Side-chain variants of a minibinder against a bacterial DUF4242 protein

The target was a bacterial DUF4242 domain-containing protein with the sequence: MGKYMIETPHAAVDCRLIINQLHSQGYLYNFEWGCADGVHCGWAIVEAESEEQARMIVPSIVRKDARVVRLLKFDVDEAGEIHPF

The starting design, a 93-residue minibinder, had the sequence: MTEEERELYEKRFERAKGDSFKSVIAILDLLGGEFDSEEEVKEFVEFAWEQLKKLDKKTSKLTLEFLKEQLKDHPNPLVRAFPERLEKYIEEQ

Every structure and binding outcome described here came from computation, and none from experiment.

The first variant changed D to Y at position 29, in the binder's second helix, where the aspartate had hydrogen-bonded to target S60 and formed a salt bridge with target R63. According to the model, the edit likely diminished binding greatly. No reliable pose emerged, perhaps because a bulky, neutral ring could not replace a compact carboxylate. The starting design remained the template, the best design so far and the basis for further edits.

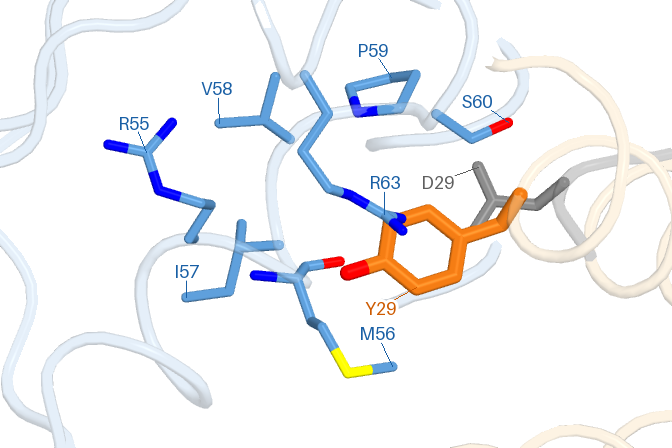
D to Y at position 29, overlaid on the template pose near target S60 and R63, with the old side chain gray, the new one orange and target residues blue. The close-ups each come from a single predicted structure, whose polar contacts are dashed; the text goes by what most predictions agree on, which may be fewer bonds.

The next variant combined R to E at position 12 with L to P at position 28. Binder R12, in the first helix, had hydrogen-bonded to target Q25 and the M56 backbone, while binder L28 grazed target Q21 and S60. Carrying both edits, the binder formed a far weaker predicted interaction than the template. It could not be placed confidently, and either charge reversal or a helix-breaking proline may have been responsible.

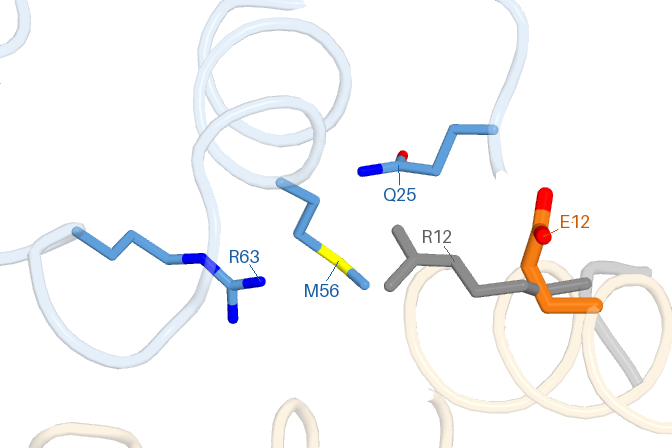
R to E at position 12, overlaid on the template pose near target Q25, M56 and R63.

Another variant changed E to V at position 4, K to Q at position 22 and I to V at position 25. On the target, the glutamate had contacted S50 and E52, the lysine had brushed S24, and the isoleucine had rested against Q21 and S24. With these edits, predicted binding was far better. The valine at position 4 lay against target E52 and Q53, the glutamine hydrogen-bonded to target S24, and the backbone at position 25 bonded to target Q21. Removing a negative charge beside target E52 may have helped, although no edit was isolated. All three entered the template.

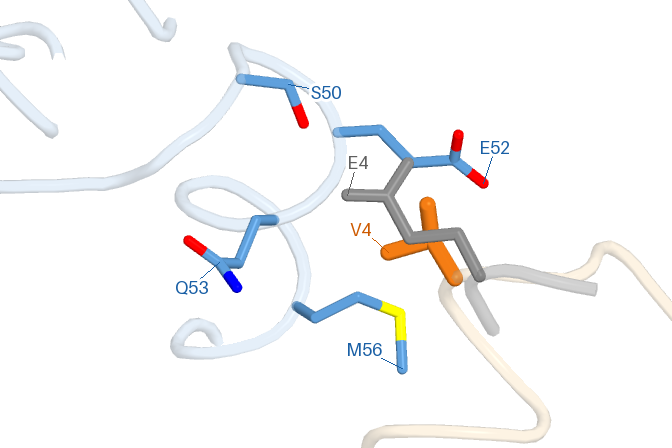
E to V at position 4, with target S50, E52 and Q53.

L to W at position 8 replaced a first-helix leucine lying against target Q53 and M56. By the model's account, this likely enhanced binding. The tryptophan kept those neighbours, reached target Y27 and I57, and hydrogen-bonded to target Q25, suggesting that its larger ring covered this partly hydrophobic patch more fully. The edit was carried forward.

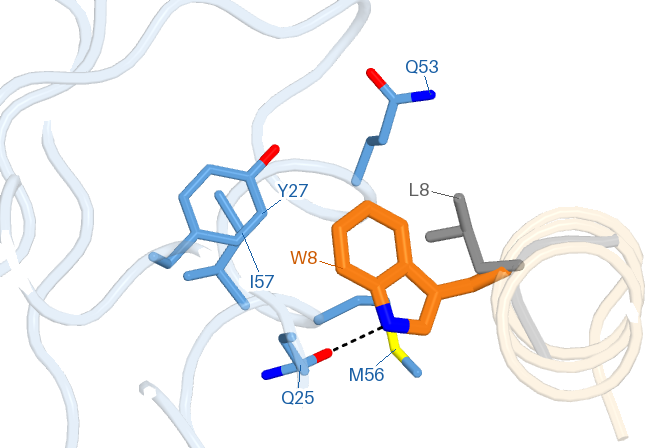
L to W at position 8, with target Q25, Y27, M56 and I57.

D to H at position 29 replaced the aspartate contacting target Q21, S60 and R63. With histidine, the modelled interaction was much weaker than the template's. No dependable pose was obtained; a largely neutral ring was presumably a poor partner for the target arginine.

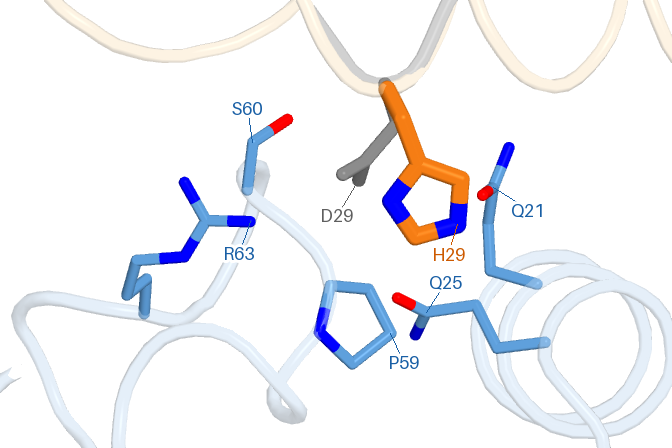
D to H at position 29, overlaid on the template pose near target S60 and R63.

D to N at position 29 exchanged the carboxylate facing target S60 and R63 for a similarly sized amide. After this edit, binding was expected to be far poorer. Asparagine preserved the hydrogen bonds to target S60 and also bonded to target Q25, but the salt bridge disappeared, and binder W8 and R12 lost contacts. Since the shape hardly changed, the result pointed to the importance of charge.

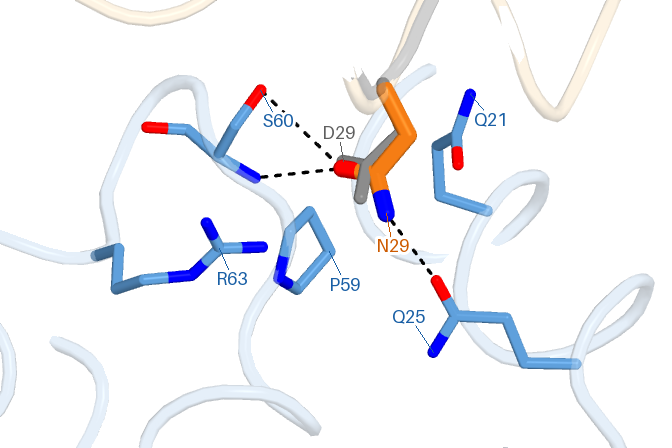
D to N at position 29, with target Q25, S60 and R63.

R to Y at position 12 removed an arginine that now hydrogen-bonded to target Q21 and S24 and leaned on Q25. The model indicated that this likely diminished binding. Tyrosine kept the contacts with target S24 and Q25 but not Q21, while binder W8 lost target Q25, Y27 and Q53. The rigid ring may have fitted this polar patch less readily than flexible arginine.

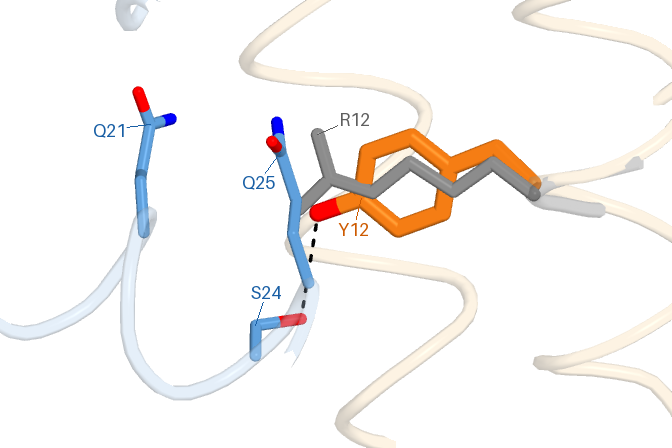
R to Y at position 12, with target Q21, S24 and Q25.

L to E at position 28 and D to N at position 29 were joined by G to N at position 33, in a loop. The leucine had skimmed target Q21 and S60, the aspartate had engaged target S60 and R63, and the glycine backbone had bonded to target S60. Carrying these edits, the binder had a weaker predicted interaction than the template. The glutamate remained marginal, and both asparagines hydrogen-bonded to target R63. Those bonds may have partly replaced the salt bridge, since the decline was smaller than with asparagine 29 alone.

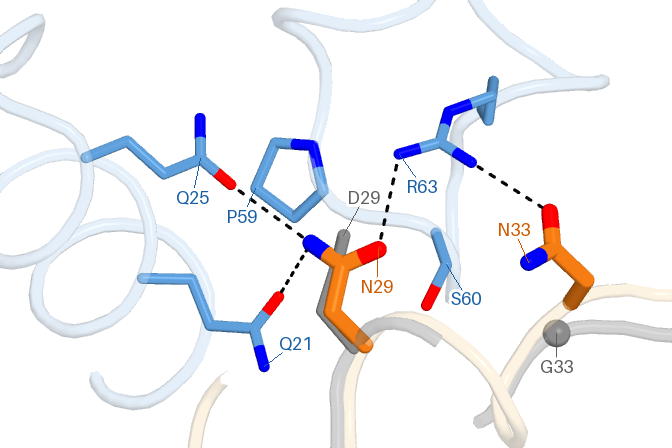
D to N at position 29 and G to N at position 33, with target S60 and R63.

In the first helix, V to Y at position 4 was paired with R to L at position 15. The valine had touched target E52 and Q53, and the arginine had just reached target Q25. With both made, computed binding was far poorer. Tyrosine retained only target E52, leucine made no lasting contact, and binder T2 and W8 lost interactions. The helix may have been displaced, although neither edit could be singled out.

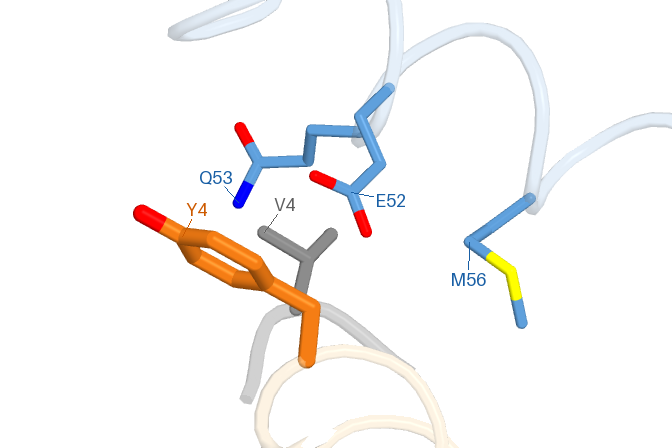
V to Y at position 4, with target E52 and Q53.

R to N at position 12, L to H at position 28 and D to E at position 29 came together. On the target, the arginine had contacted Q21, S24 and Q25, the leucine had grazed Q21 and S60, and the aspartate had held S60 and R63. According to the model, the combination likely diminished binding sharply. Histidine bonded to target Q21 and glutamate preserved the salt bridge, but the short asparagine scarcely reached target Q25. A negative charge at position 29 was apparently insufficient in this setting.

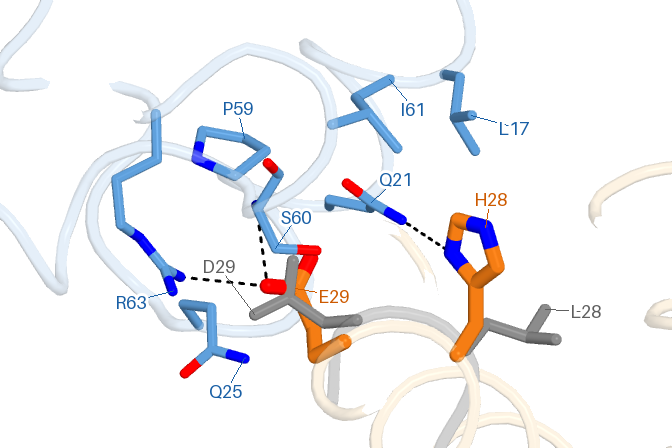
D to E at position 29 and L to H at position 28, with target Q21, S60 and R63.

In the second helix, V to M at position 25 accompanied L to Y at position 28. The valine had touched target S24 and bonded through its backbone to target Q21, while the leucine only brushed target Q21 and S60. With this pair, the binder formed a stronger predicted interaction than the template. Methionine lay across target N20, Q21 and S24, tyrosine reached the hydrophobic target residues L17 and I61, and binder F21 settled against target N20, H23 and S24. The broader packing plausibly outweighed hydrogen bonds lost by binder W8 and Q22. Both edits joined the template.

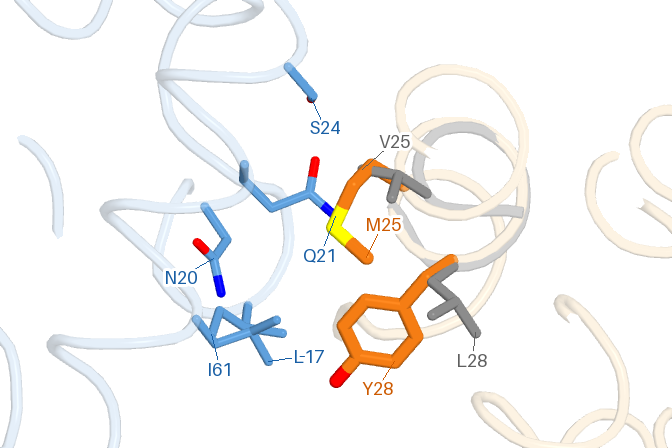
V to M at position 25 and L to Y at position 28, with target L17, N20, Q21, S24 and I61.

The next variant changed T to S at position 2, F to E at position 21 and Q to L at position 22. On the target, the threonine had bonded to E52, the phenylalanine had covered N20, H23 and S24, and the glutamine had touched S24. With these edits, binding was expected to be comparable. Serine and leucine preserved the earlier contacts, whereas glutamate made no steady contact, suggesting that the aromatic ring was dispensable. The template was unchanged.

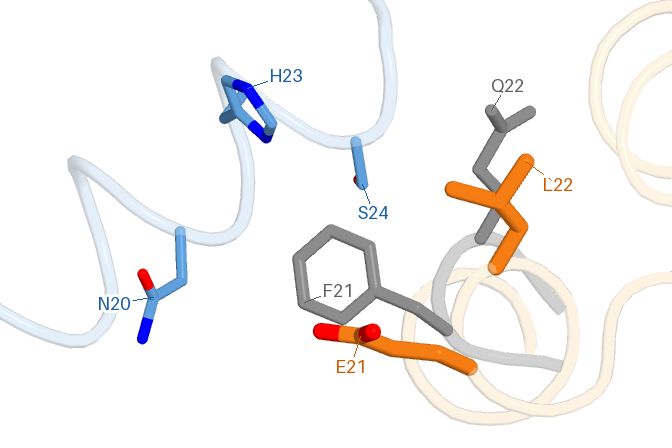
F to E at position 21 and Q to L at position 22, with target N20, H23 and S24.

D to L at position 29 put a hydrocarbon side chain where aspartate had engaged target S60 and R63. The model indicated that this likely diminished binding greatly. The pose was uncertain, but leucine's side chain can form neither hydrogen bonds nor a salt bridge, which probably explained the loss.

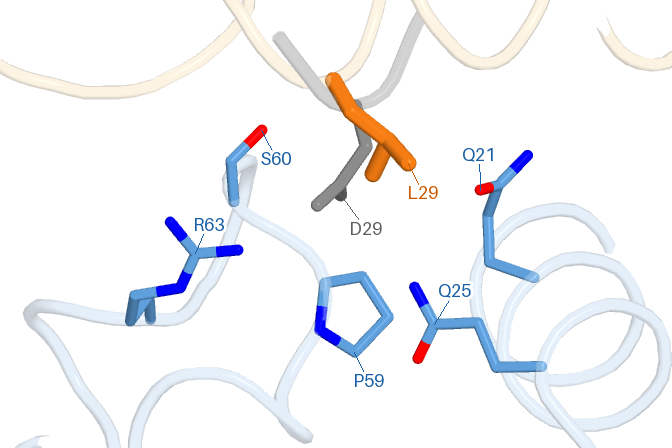
D to L at position 29, with target S60 and R63.

F to V at position 21 came with E to D at position 34, altering the ring over target N20, H23 and S24 and a loop residue against target K64. Carrying both, the binder matched the template in predicted binding. Aspartate still touched target K64, while valine had no persistent contact, again implying that position 21 contributed little. Neither edit was kept.

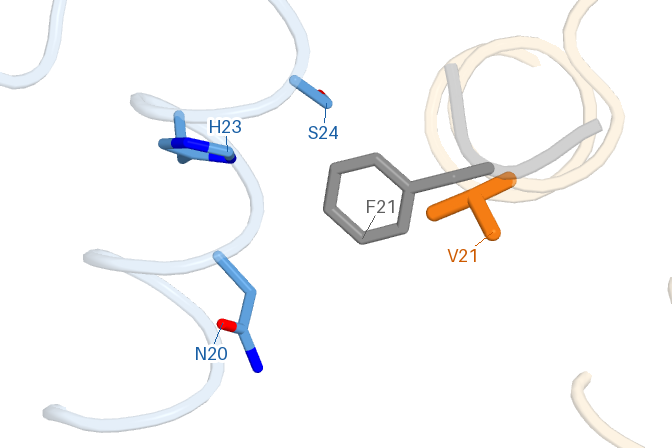
F to V at position 21, with target N20, H23 and S24.

T to N at position 2 and M to Q at position 25 replaced the threonine bonded to target E52 and the methionine spanning target N20, Q21 and S24. After these edits, modelled binding was comparable. Asparagine kept the bond to target E52, and the new glutamine hydrogen-bonded to target Q21 while touching S24, perhaps compensating for lost packing. The template was retained.

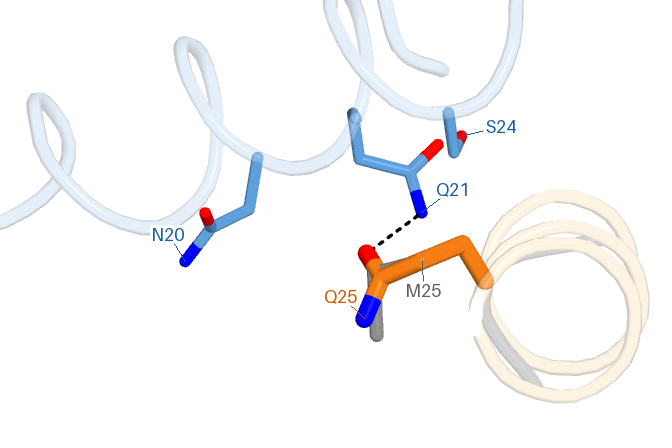
M to Q at position 25, with target N20, Q21 and S24.

F to Q at position 35 altered a loop residue in glancing contact with target K64. By the model's account, it likely had no appreciable effect on binding. Glutamine was equally peripheral, which probably explained the tolerance, although binder E34 lost contact with target K64. The edit was not adopted.

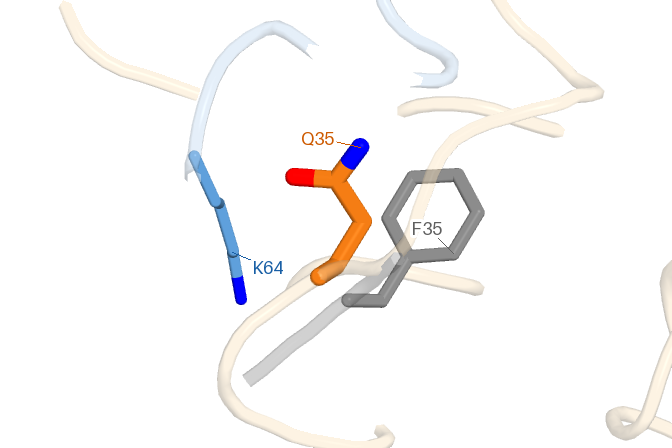
F to Q at position 35, with target K64.

W to D at position 8 and M to S at position 25 were combined with Q to V at position 70, in the fourth helix. On the target, the tryptophan now touched only M56, the methionine spanned N20, Q21 and S24, and the glutamine grazed L17. So edited, the binder formed a far weaker computed interaction than the template. Aspartate still touched target M56 and serine bonded to target Q21 and S24, but binder R12 lost its bonds to that pair, and valine made no stable contact. The loss of large nonpolar side chains was a plausible cause, though the edits were not separated.

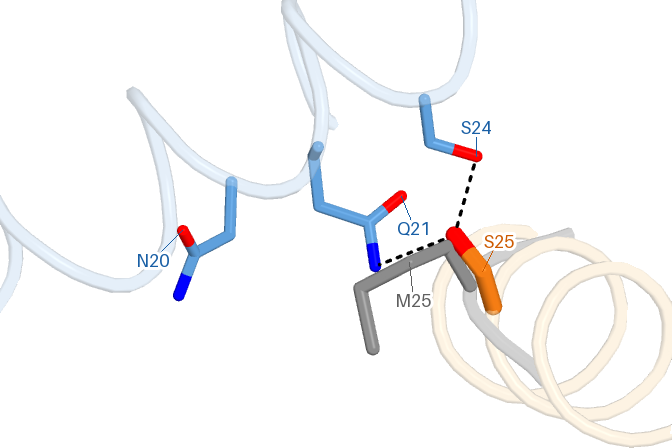
M to S at position 25, with target N20, Q21 and S24.

Another variant changed R to M at position 15, F to S at position 21 and Q to D at position 22. On the target, the arginine had bonded to the Q25 backbone, the phenylalanine had covered N20, H23 and S24, and the glutamine had touched S24. With these edits, binding was predicted to be similar. Methionine and serine made little or no contact, while aspartate hydrogen-bonded to target S24 and binder R12 exchanged a bond to target S24 for one to Q25. These positions appeared permissive, and the template stood.

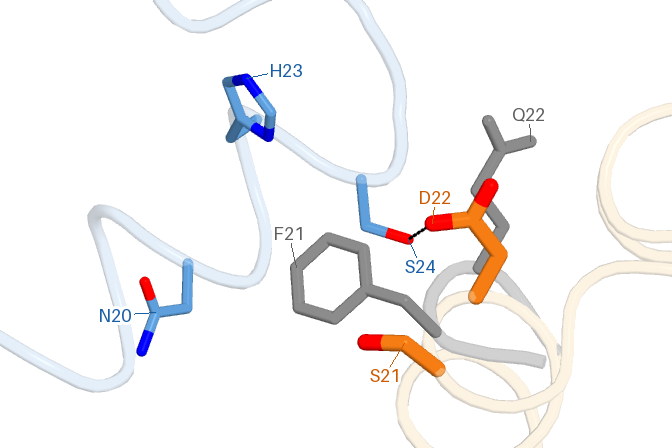
F to S at position 21 and Q to D at position 22, with target N20, H23 and S24.

F to S at position 21 was also paired with D to Q at position 29, replacing the ring over target N20, H23 and S24 and the carboxylate at target S60 and R63. According to the model, the pair likely diminished binding severely. Serine made no lasting contact, glutamine bonded to target Q21 and Q25 without engaging R63, and binder G33 lost its bond to target S60. Since serine 21 had been tolerated in the preceding variant, the glutamine was the likelier cause.

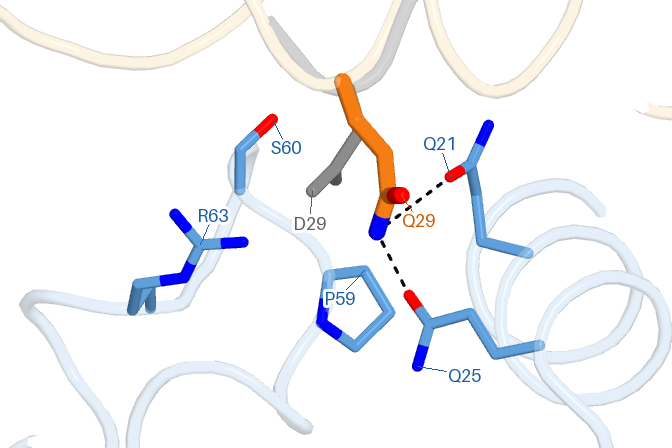
D to Q at position 29, with target Q21, Q25, S60 and R63.

The best design overall carried V4, W8, Q22, M25 and Y28. Its interface was modelled confidently, and its predicted binding was far better than that of the starting design. Its sequence was: MTEVEREWYEKRFERAKGDSFQSVMAIYDLLGGEFDSEEEVKEFVEFAWEQLKKLDKKTSKLTLEFLKEQLKDHPNPLVRAFPERLEKYIEEQ

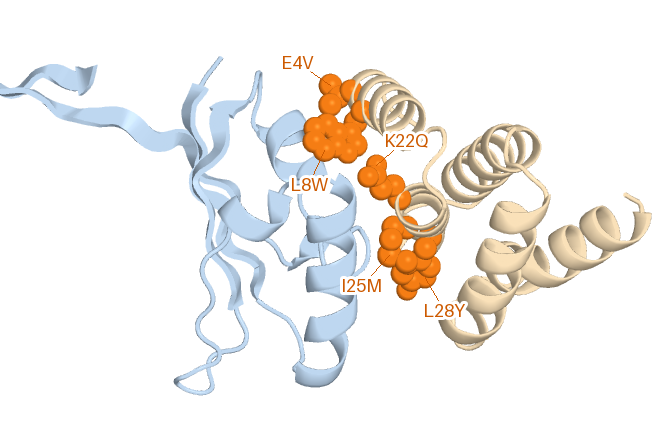
The final complex, with the target pale blue, the binder pale orange and side chains differing from the start as orange spheres.

The predictions most consistently favored aspartate at binder position 29, where a short, negatively charged side chain engaged both target S60 and R63. They preferred tryptophan to leucine at position 8, over target M56, and arginine to tyrosine at position 12, beside target Q21, S24 and Q25. Evidence from combined edits favored valine at position 4 near target E52, a long side chain such as methionine or glutamine at position 25 against target Q21 and S24, and tyrosine at position 28 against target L17 and I61. Binder positions 2, 21, 22, 34 and 35 accepted substitutions with little predicted effect. The predictions argued against every tested replacement of binder D29 or R12 and, less certainly, against tyrosine at position 4, proline in the second helix, and small polar residues at positions 8 and 25 together.